The target is an LTXXQ motif family protein from Flavobacteriaceae: MKLQYLNFLLLGFLFLAPVDINAQDPYLQTENKTAEEIAIALTRDYQAELGMTVEQGSKFRQKVEEFQIRRQKIDKMDLPMPEKMVLMKKLSRQETAEIANILTNPQLRAYKRLKRSMQPEQVTIN

The starting design was a 90-residue minibinder: MKKKLKLTKEAVEELIKIFKRILKKYGLNDARYRKYSDKDKDIFVSLSYEESEDKLVLQYSSDDEDAWDLFYEIYKEFEEYLEKLEEKQQ

Computed backbone of the complex, before any changes:
């Protein structure tokens, strides 16, 4: 029962906006992790929205990990940034095509809607 | 391959200024360089710096073809600035 709802007072008190940790921008945090760690985190976040079965989630995680490894390789190539951007876009389309074999049609529509915010393309400037 | 440019903090700060100026030119009101979103234009773009790896990372997403003008302008301005830095470091 309780959770001690009292403690938060009704007015809510206003959320503090989460600090939003701008210093710990989530996109930078995922860049520092292995492809496996990134895939696990993405799968958890997508699972909250898609309702995948255990078997779907396992296949999803493996596929996302595979593509994360490929993204990391493209980012390290000595290529001009526009070429990397084109390759990242193609890779993301290919990832969606392969994820489509794992998800139902309703799940796939949700995945596509979420992907822009959950997996934006990225390149390292250097 | 040619040498890679090392990014000093001053260079990173200048790249962030360039990024913010371009976003303002495109009418993106939120100038926070880490995360920008314009719901009317369906554009996401973010620039983040990770000091421990000395990495500056550009993230972007849009289904709108007009957004490519923004992404291309960011690239051109960044490359122009980086080329000037390379000339000074020769």
């Amino acid at each position: 029962m309780k959770l001690q709802y009292l403690n938060f007072l009704l007015l809510g008190f206003l959320f503090l906006a989460p600090v939003d940790i701008n210093a710990q921008d989530p996109y930078l945090q995922t860049e520092n992790k292995t492809a496996e760690e990134i895939a696990i985190a993405l799968t958890r976040d997508y699972q909250a929205e898609l309702g995948m079965t255990v078997e779907q989630g396992s296949k999803f995680r493996q596929k996302v990990e595979e593509f994360q490894i490929r993204r990391q390789k493209i980012d390290k190539m000595d290529l001009p940034m526009p070429e990397k951007m084109v390759l990242m876009k193609k890779l993301s389309r290919q990832e969606t095509a392969e994820i489509a074999n794992i998800l139902t049609n309703p799940q796939l529509r949700a995945y596509k809607r979420l992907k822009r915010s959950m997996q934006p393309e990225q390149v390292t400037i250097n | 391959m040619k040498k890679k440019l090392k990014l000093t903090k001053e260079a990173v700060e200048e790249l962030i200024k360039i990024f913010k100026r371009i976003l303002k030119k495109y009418g993106l009101n939120d100038a926070r360089y880490r995360k920008y979103s314009d719901k009317d234009k369906d554009i996401f773009v973010s620039l983040s710096y990770e000091e421990s790896e000395d990495k500056l990372v550009l993230q972007y997403s849009s289904d709108d073809e007009d957004a490519w003008d923004l992404f291309y302008e960011i690239y051109k301005e960044f490359e122009e600035y980086l080329e000037k830095l390379e000339e000074k470091q020769q």

Binder strand 3 paired with target residues E121 to I125 through backbone hydrogen bonds. Binder helix 2 lay against target M81, P82, M85 and K89, while binder D42 and D63 formed salt bridges with target R116. All structures and outcomes here were computed, and none was measured.

## Mutant 1: L56V, Q59H, F71I

In strand 3, binder L56 paired with target I125, and binder Q59 touched target P120 and Q122. In helix 2, F71 met target M85. The mutant's predicted interface was better, making it the current lead.

V56 kept the pairing, H59 retained only packing against target Q122, and I71 reached target M81 as well as M85. Broader methionine contact may have helped, but no substitution was tested alone.

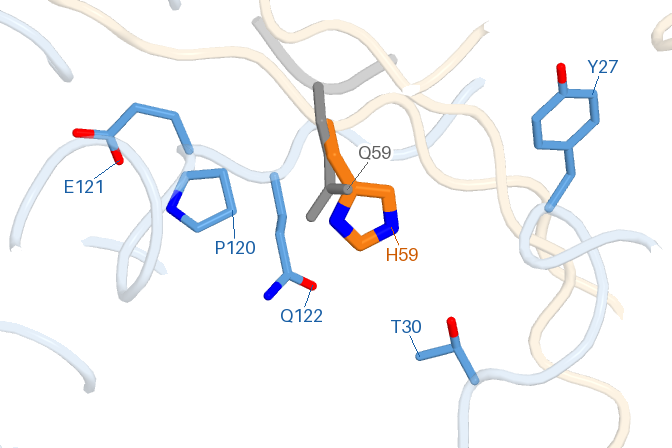
Q59H near target P120 and Q122, with the old side chain gray, the new one orange and target residues blue. Each close-up shows one of several predicted models, with close polar atoms joined by dashes; some don't hold up in repeat predictions, and the text doesn't count them.

## Mutant 2: K4N, Y49A, W68F

Binder strand residues K4 and Y49 touched target N126 and Y27/L28, respectively, and helical W68 covered target M85 and V86. The substitutions were predicted to weaken binding greatly.

N4 and A49 had no steady contacts, and F68 exchanged target V86 for K89. Shrinking these side chains together probably removed too much packing.

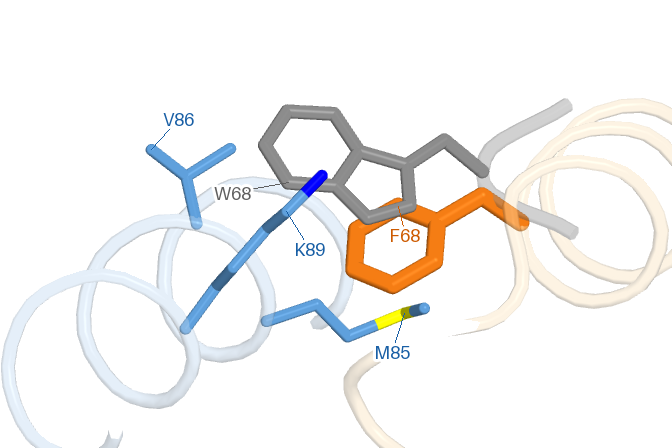
W68F beside target M85, V86 and K89.

## Mutant 3: I71W

Binder I71 rested against target M81 and M85. With tryptophan there, predicted binding fell sharply.

W71 added target P82, but the binder shifted and its L58 and Y60 lost packing. The bulky ring likely disturbed the fit of strand 3.

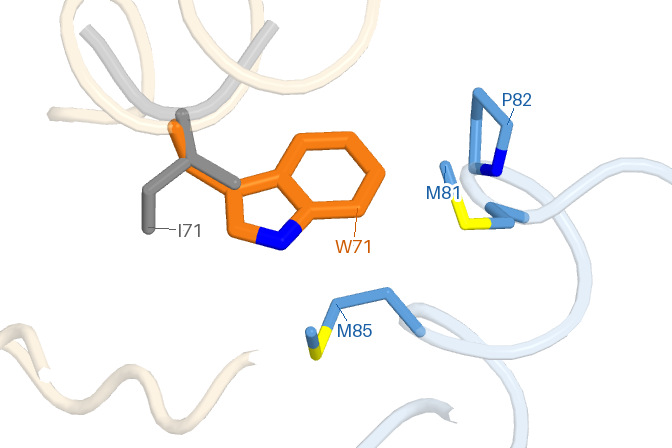
I71W near target M81, P82 and M85, with the old binder laid onto the new pose.

## Mutant 4: E51I, D64E, E65F

In the binder's loops, E51 had no steady partner and D64 grazed target R116; helical E65 formed a salt bridge with target K89. The mutant was expected to bind far less avidly than the current lead.

It could not be placed reliably on the target, so loss of that bridge remained only a possible cause.

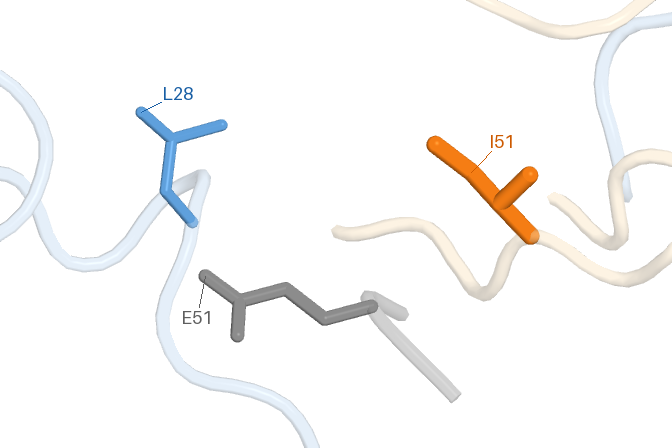
E51I near target L28, with the mutant laid onto the earlier pose.

## Mutant 5: V56I, E65Q

Binder V56 paired with target I125, and binder E65 bridged to target K89. This mutant was predicted to bind less tightly.

I56 added a backbone hydrogen bond to target N126, but neutral Q65 lost target K89. The missing charge pair plausibly outweighed the gain.

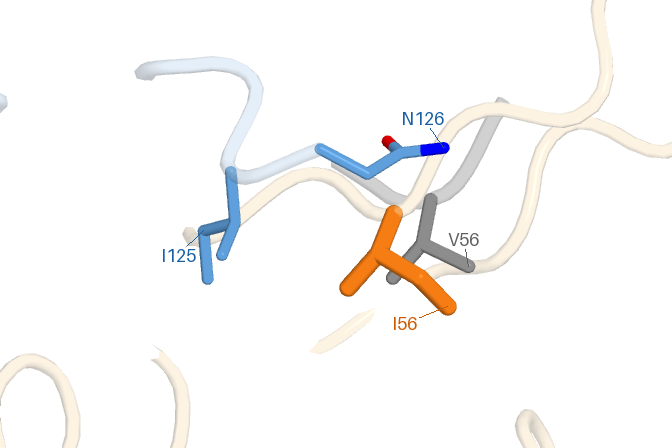
V56I beside target I125 and N126.

## Mutant 6: Y75V

Binder Y75, in helix 2, touched only target M81. Given valine, the design was predicted to bind better and became the current lead.

V75 contacted target M81, P82 and M85, and binder E79 gained a hydrogen bond to the target M81 backbone. The smaller side chain apparently let the helix settle against this hydrophobic patch.

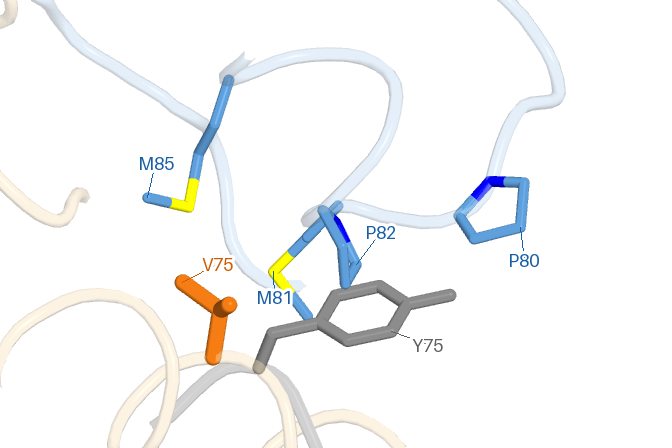
Y75V among target P80, M81, P82 and M85.

## Mutant 7: V57T

Binder V57, in strand 3, lay against target Q122. The modelled interface was about as good with threonine, and the current lead stayed.

T57 kept that contact, probably because threonine shares valine's branched shape.

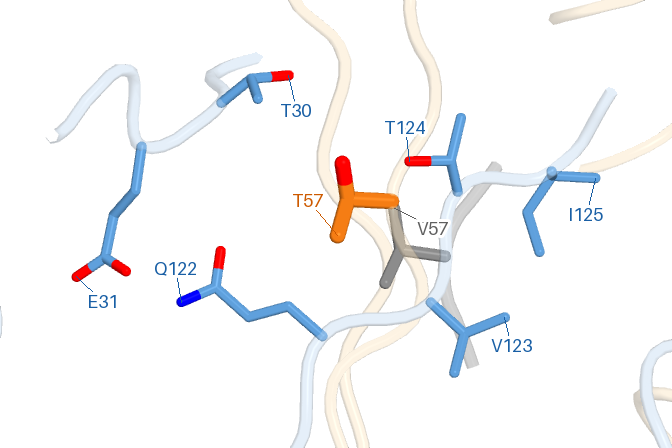
V57T near target E31, Q122 and T124.

## Mutant 8: L15M, I16V, V75I

In binder helix 1, L15 touched target I125 and I16 had no steady partner; binder V75 met target M81, P82 and M85. The substitutions were predicted to weaken binding.

M15 kept its contact, but I75 retained only target M81, and binder E79 lost its hydrogen bond. Position 75 may have had little spare room, although its effect was not isolated.

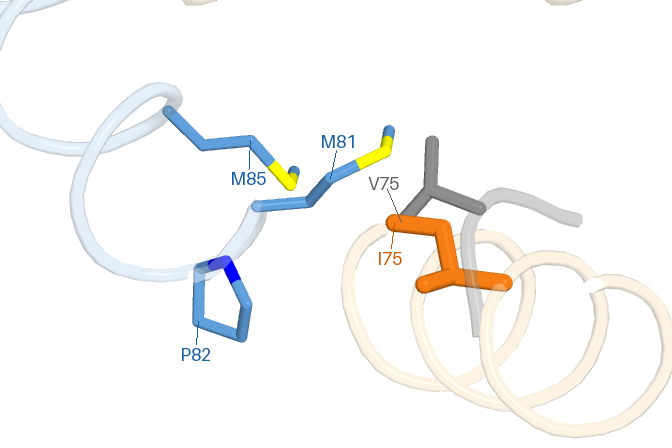
V75I beside target M81, P82 and M85.

## Mutant 9: F44Y

Binder loop residue F44 touched target Y5. With tyrosine there, predicted binding stayed about level, and the substitution was not kept.

Y44 met target P120 instead, apparently an even trade.

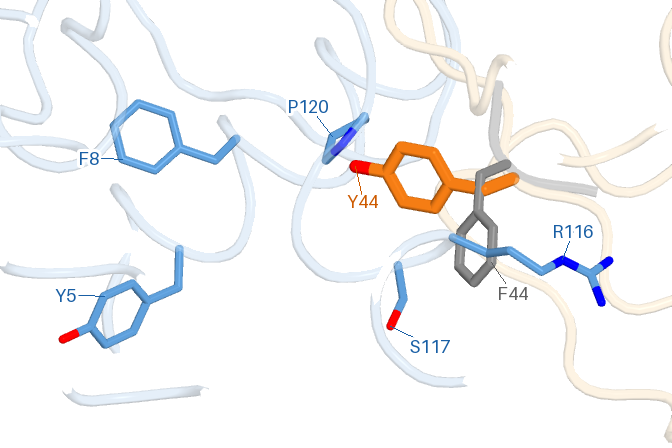
F44Y near target Y5, R116 and P120.

## Mutant 10: R32K, Y33G, V57T

Binder loop residues R32 and Y33 made no lasting target contact, while V57 touched target Q122. The mutant was expected to bind less avidly.

T57 kept its partner, but binder S62 lost target K89 and E121. Because V57T alone had been neutral, suspicion fell on the loop substitutions, perhaps through glycine's flexibility.

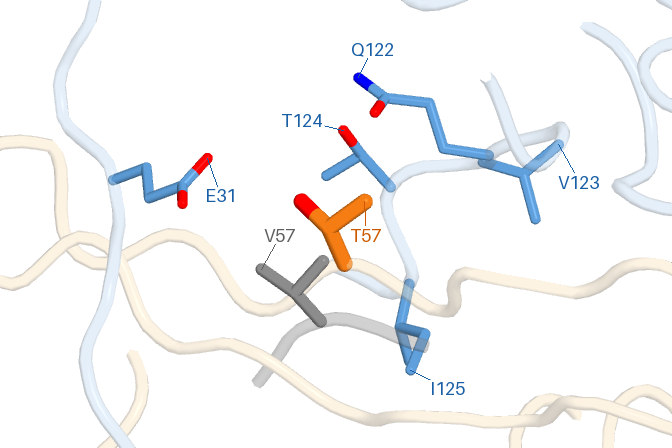
V57T beside target Q122, V123 and T124.

## Mutant 11: L47P, E50A, E79M

In binder strand 2, L47 had no steady partner and E50 brushed target N32. Helical E79 touched target P80 and hydrogen-bonded to the target M81 backbone. The mutant was predicted to bind much less tightly.

M79 only grazed target M81, and its side chain could not replace that bond. Proline, lacking a backbone amide hydrogen, may also have disrupted the binder's sheet.

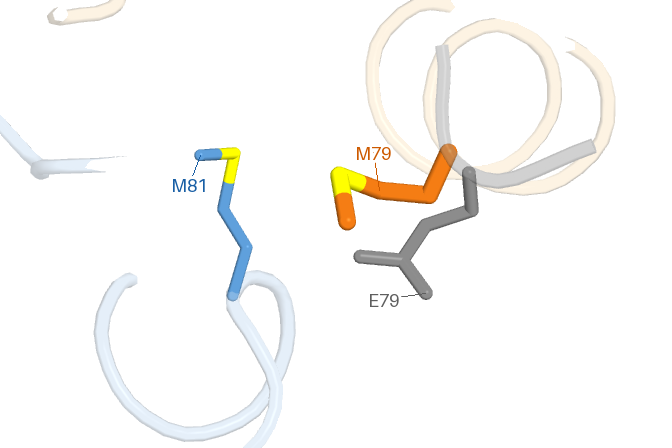
E79M near target M81, with the old binder laid onto the new pose.

## Mutant 12: L85V

Binder L85, late in helix 2, had no steady target contact. Given valine, the design was predicted to bind worse.

V85 also made none, but binder W68 lost target V86, and binder Y72 moved from target P82 to M85. Valine's lower helix propensity may have acted indirectly.

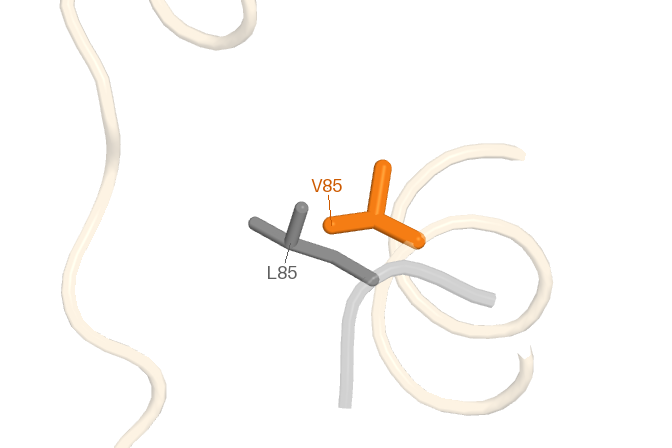
L85V, with no target residue close enough to be drawn.

## Mutant 13: L58M, D63T

Binder L58, in strand 3, paired with target V123 and touched I125; binder loop residue D63 hydrogen-bonded to target S92. The mutant's predicted interface was worse.

M58 preserved the pairing, but T63 traded its bond for contact with target R116, and binder S62 lost target K89 and E121. The rearranged loop seemed the likelier cause.

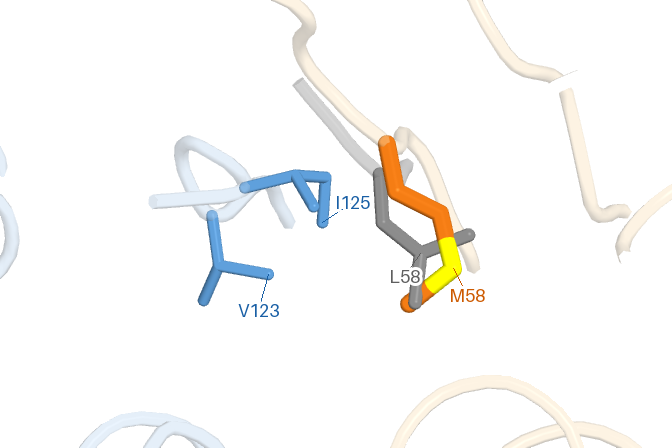
L58M beside target V123 and I125, with the old binder laid onto the new pose.

## Mutant 14: L5V, H59L

Binder L5, in strand 1, had no steady partner, while H59 hydrogen-bonded to target Y27 and touched Q122. The pair was predicted to strengthen binding and was carried forward.

V5 paired its backbone with target N126, L59 lay against target P120 and Q122, and binder M1 gained target D75, M81 and K84. Valine's preference for strands may have helped strand 1 dock, although leucine's packing could also have contributed.

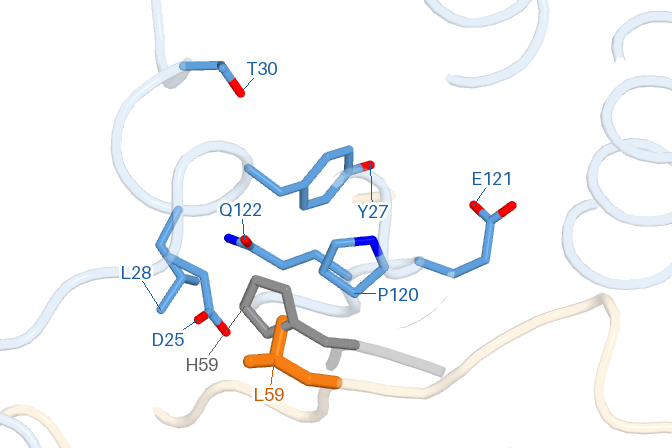
H59L near target Y27, P120 and Q122.

## Mutant 15: E86S

Binder E86, in helix 2, made no lasting target contact. With serine there, predicted binding went down.

S86 made none either, so the contacts did not explain the result.

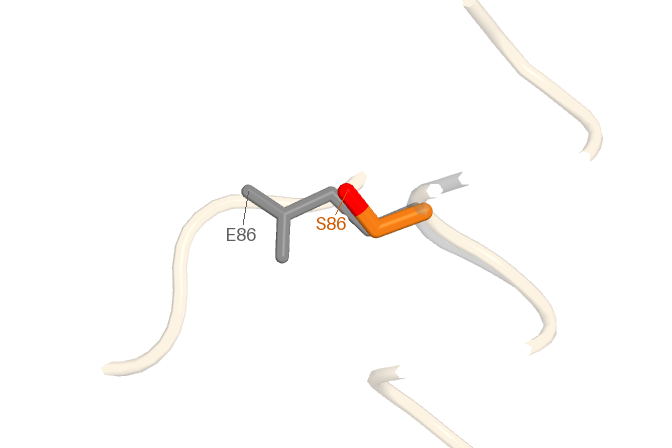
E86S, with no target residue near enough to be shown.

## Mutant 16: R34Y, D42P, L59Q

In the binder's loops, R34 had no steady partner and D42 held target R116 by a salt bridge and a backbone hydrogen bond. Binder L59 touched target P120 and Q122. The mutant was expected to bind less avidly.

P42 only skimmed target R116, Q59 exchanged target P120 for Y27, and binder M1 lost target D75, M81 and K84. Any of these losses could have contributed.

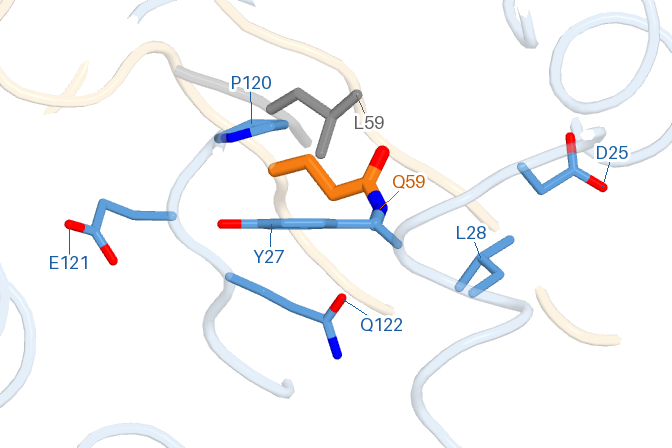
L59Q near target Y27, P120 and Q122.

## The final design

Mutant 14 was the best overall and was predicted to bind far better than the start. It carried L5V, L56V, Q59L, F71I and Y75V: MKKKVKLTKEAVEELIKIFKRILKKYGLNDARYRKYSDKDKDIFVSLSYEESEDKVVLLYSSDDEDAWDLIYEIVKEFEEYLEKLEEKQQ

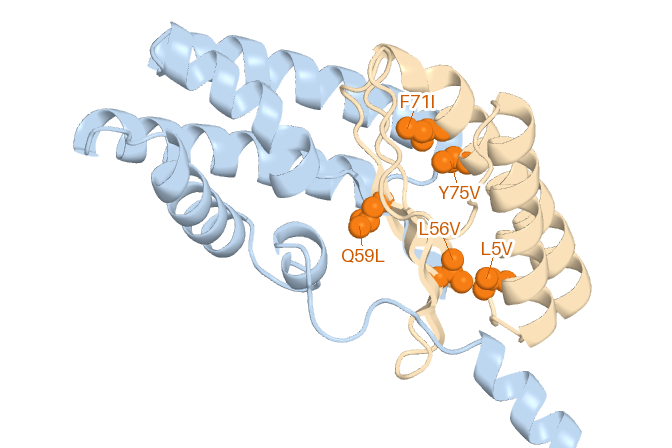
The final complex, with the target pale blue, the binder pale orange and side chains that differ from the start as orange spheres.

The predictions favored a binder that paired with the target's E121 to N126 strand through two strands of its own, using the backbones of M1, K3 and V5 and of V56, L58 and Y60. Valine at binder positions 5 and 56 and leucine at 59 suited this arrangement, though each arrived with other substitutions.

Against target M81, P82 and M85, the predictions favored compact hydrophobic side chains, isoleucine at binder position 71 and valine at 75, with binder W68 alongside. Single substitutions gave the clearest warning here, against tryptophan at 71 and tyrosine at 75.

Around this core, the favored design kept acidic side chains: binder D42 for target R116, D63 for target S92, E65 for target K89 and E79 for the target M81 backbone. Every mutant that removed one fared worse, always alongside other changes. The predictions also argued against introducing proline or glycine at the positions tried, or weaker helix formers at binder positions 85 and 86, even without direct target contact.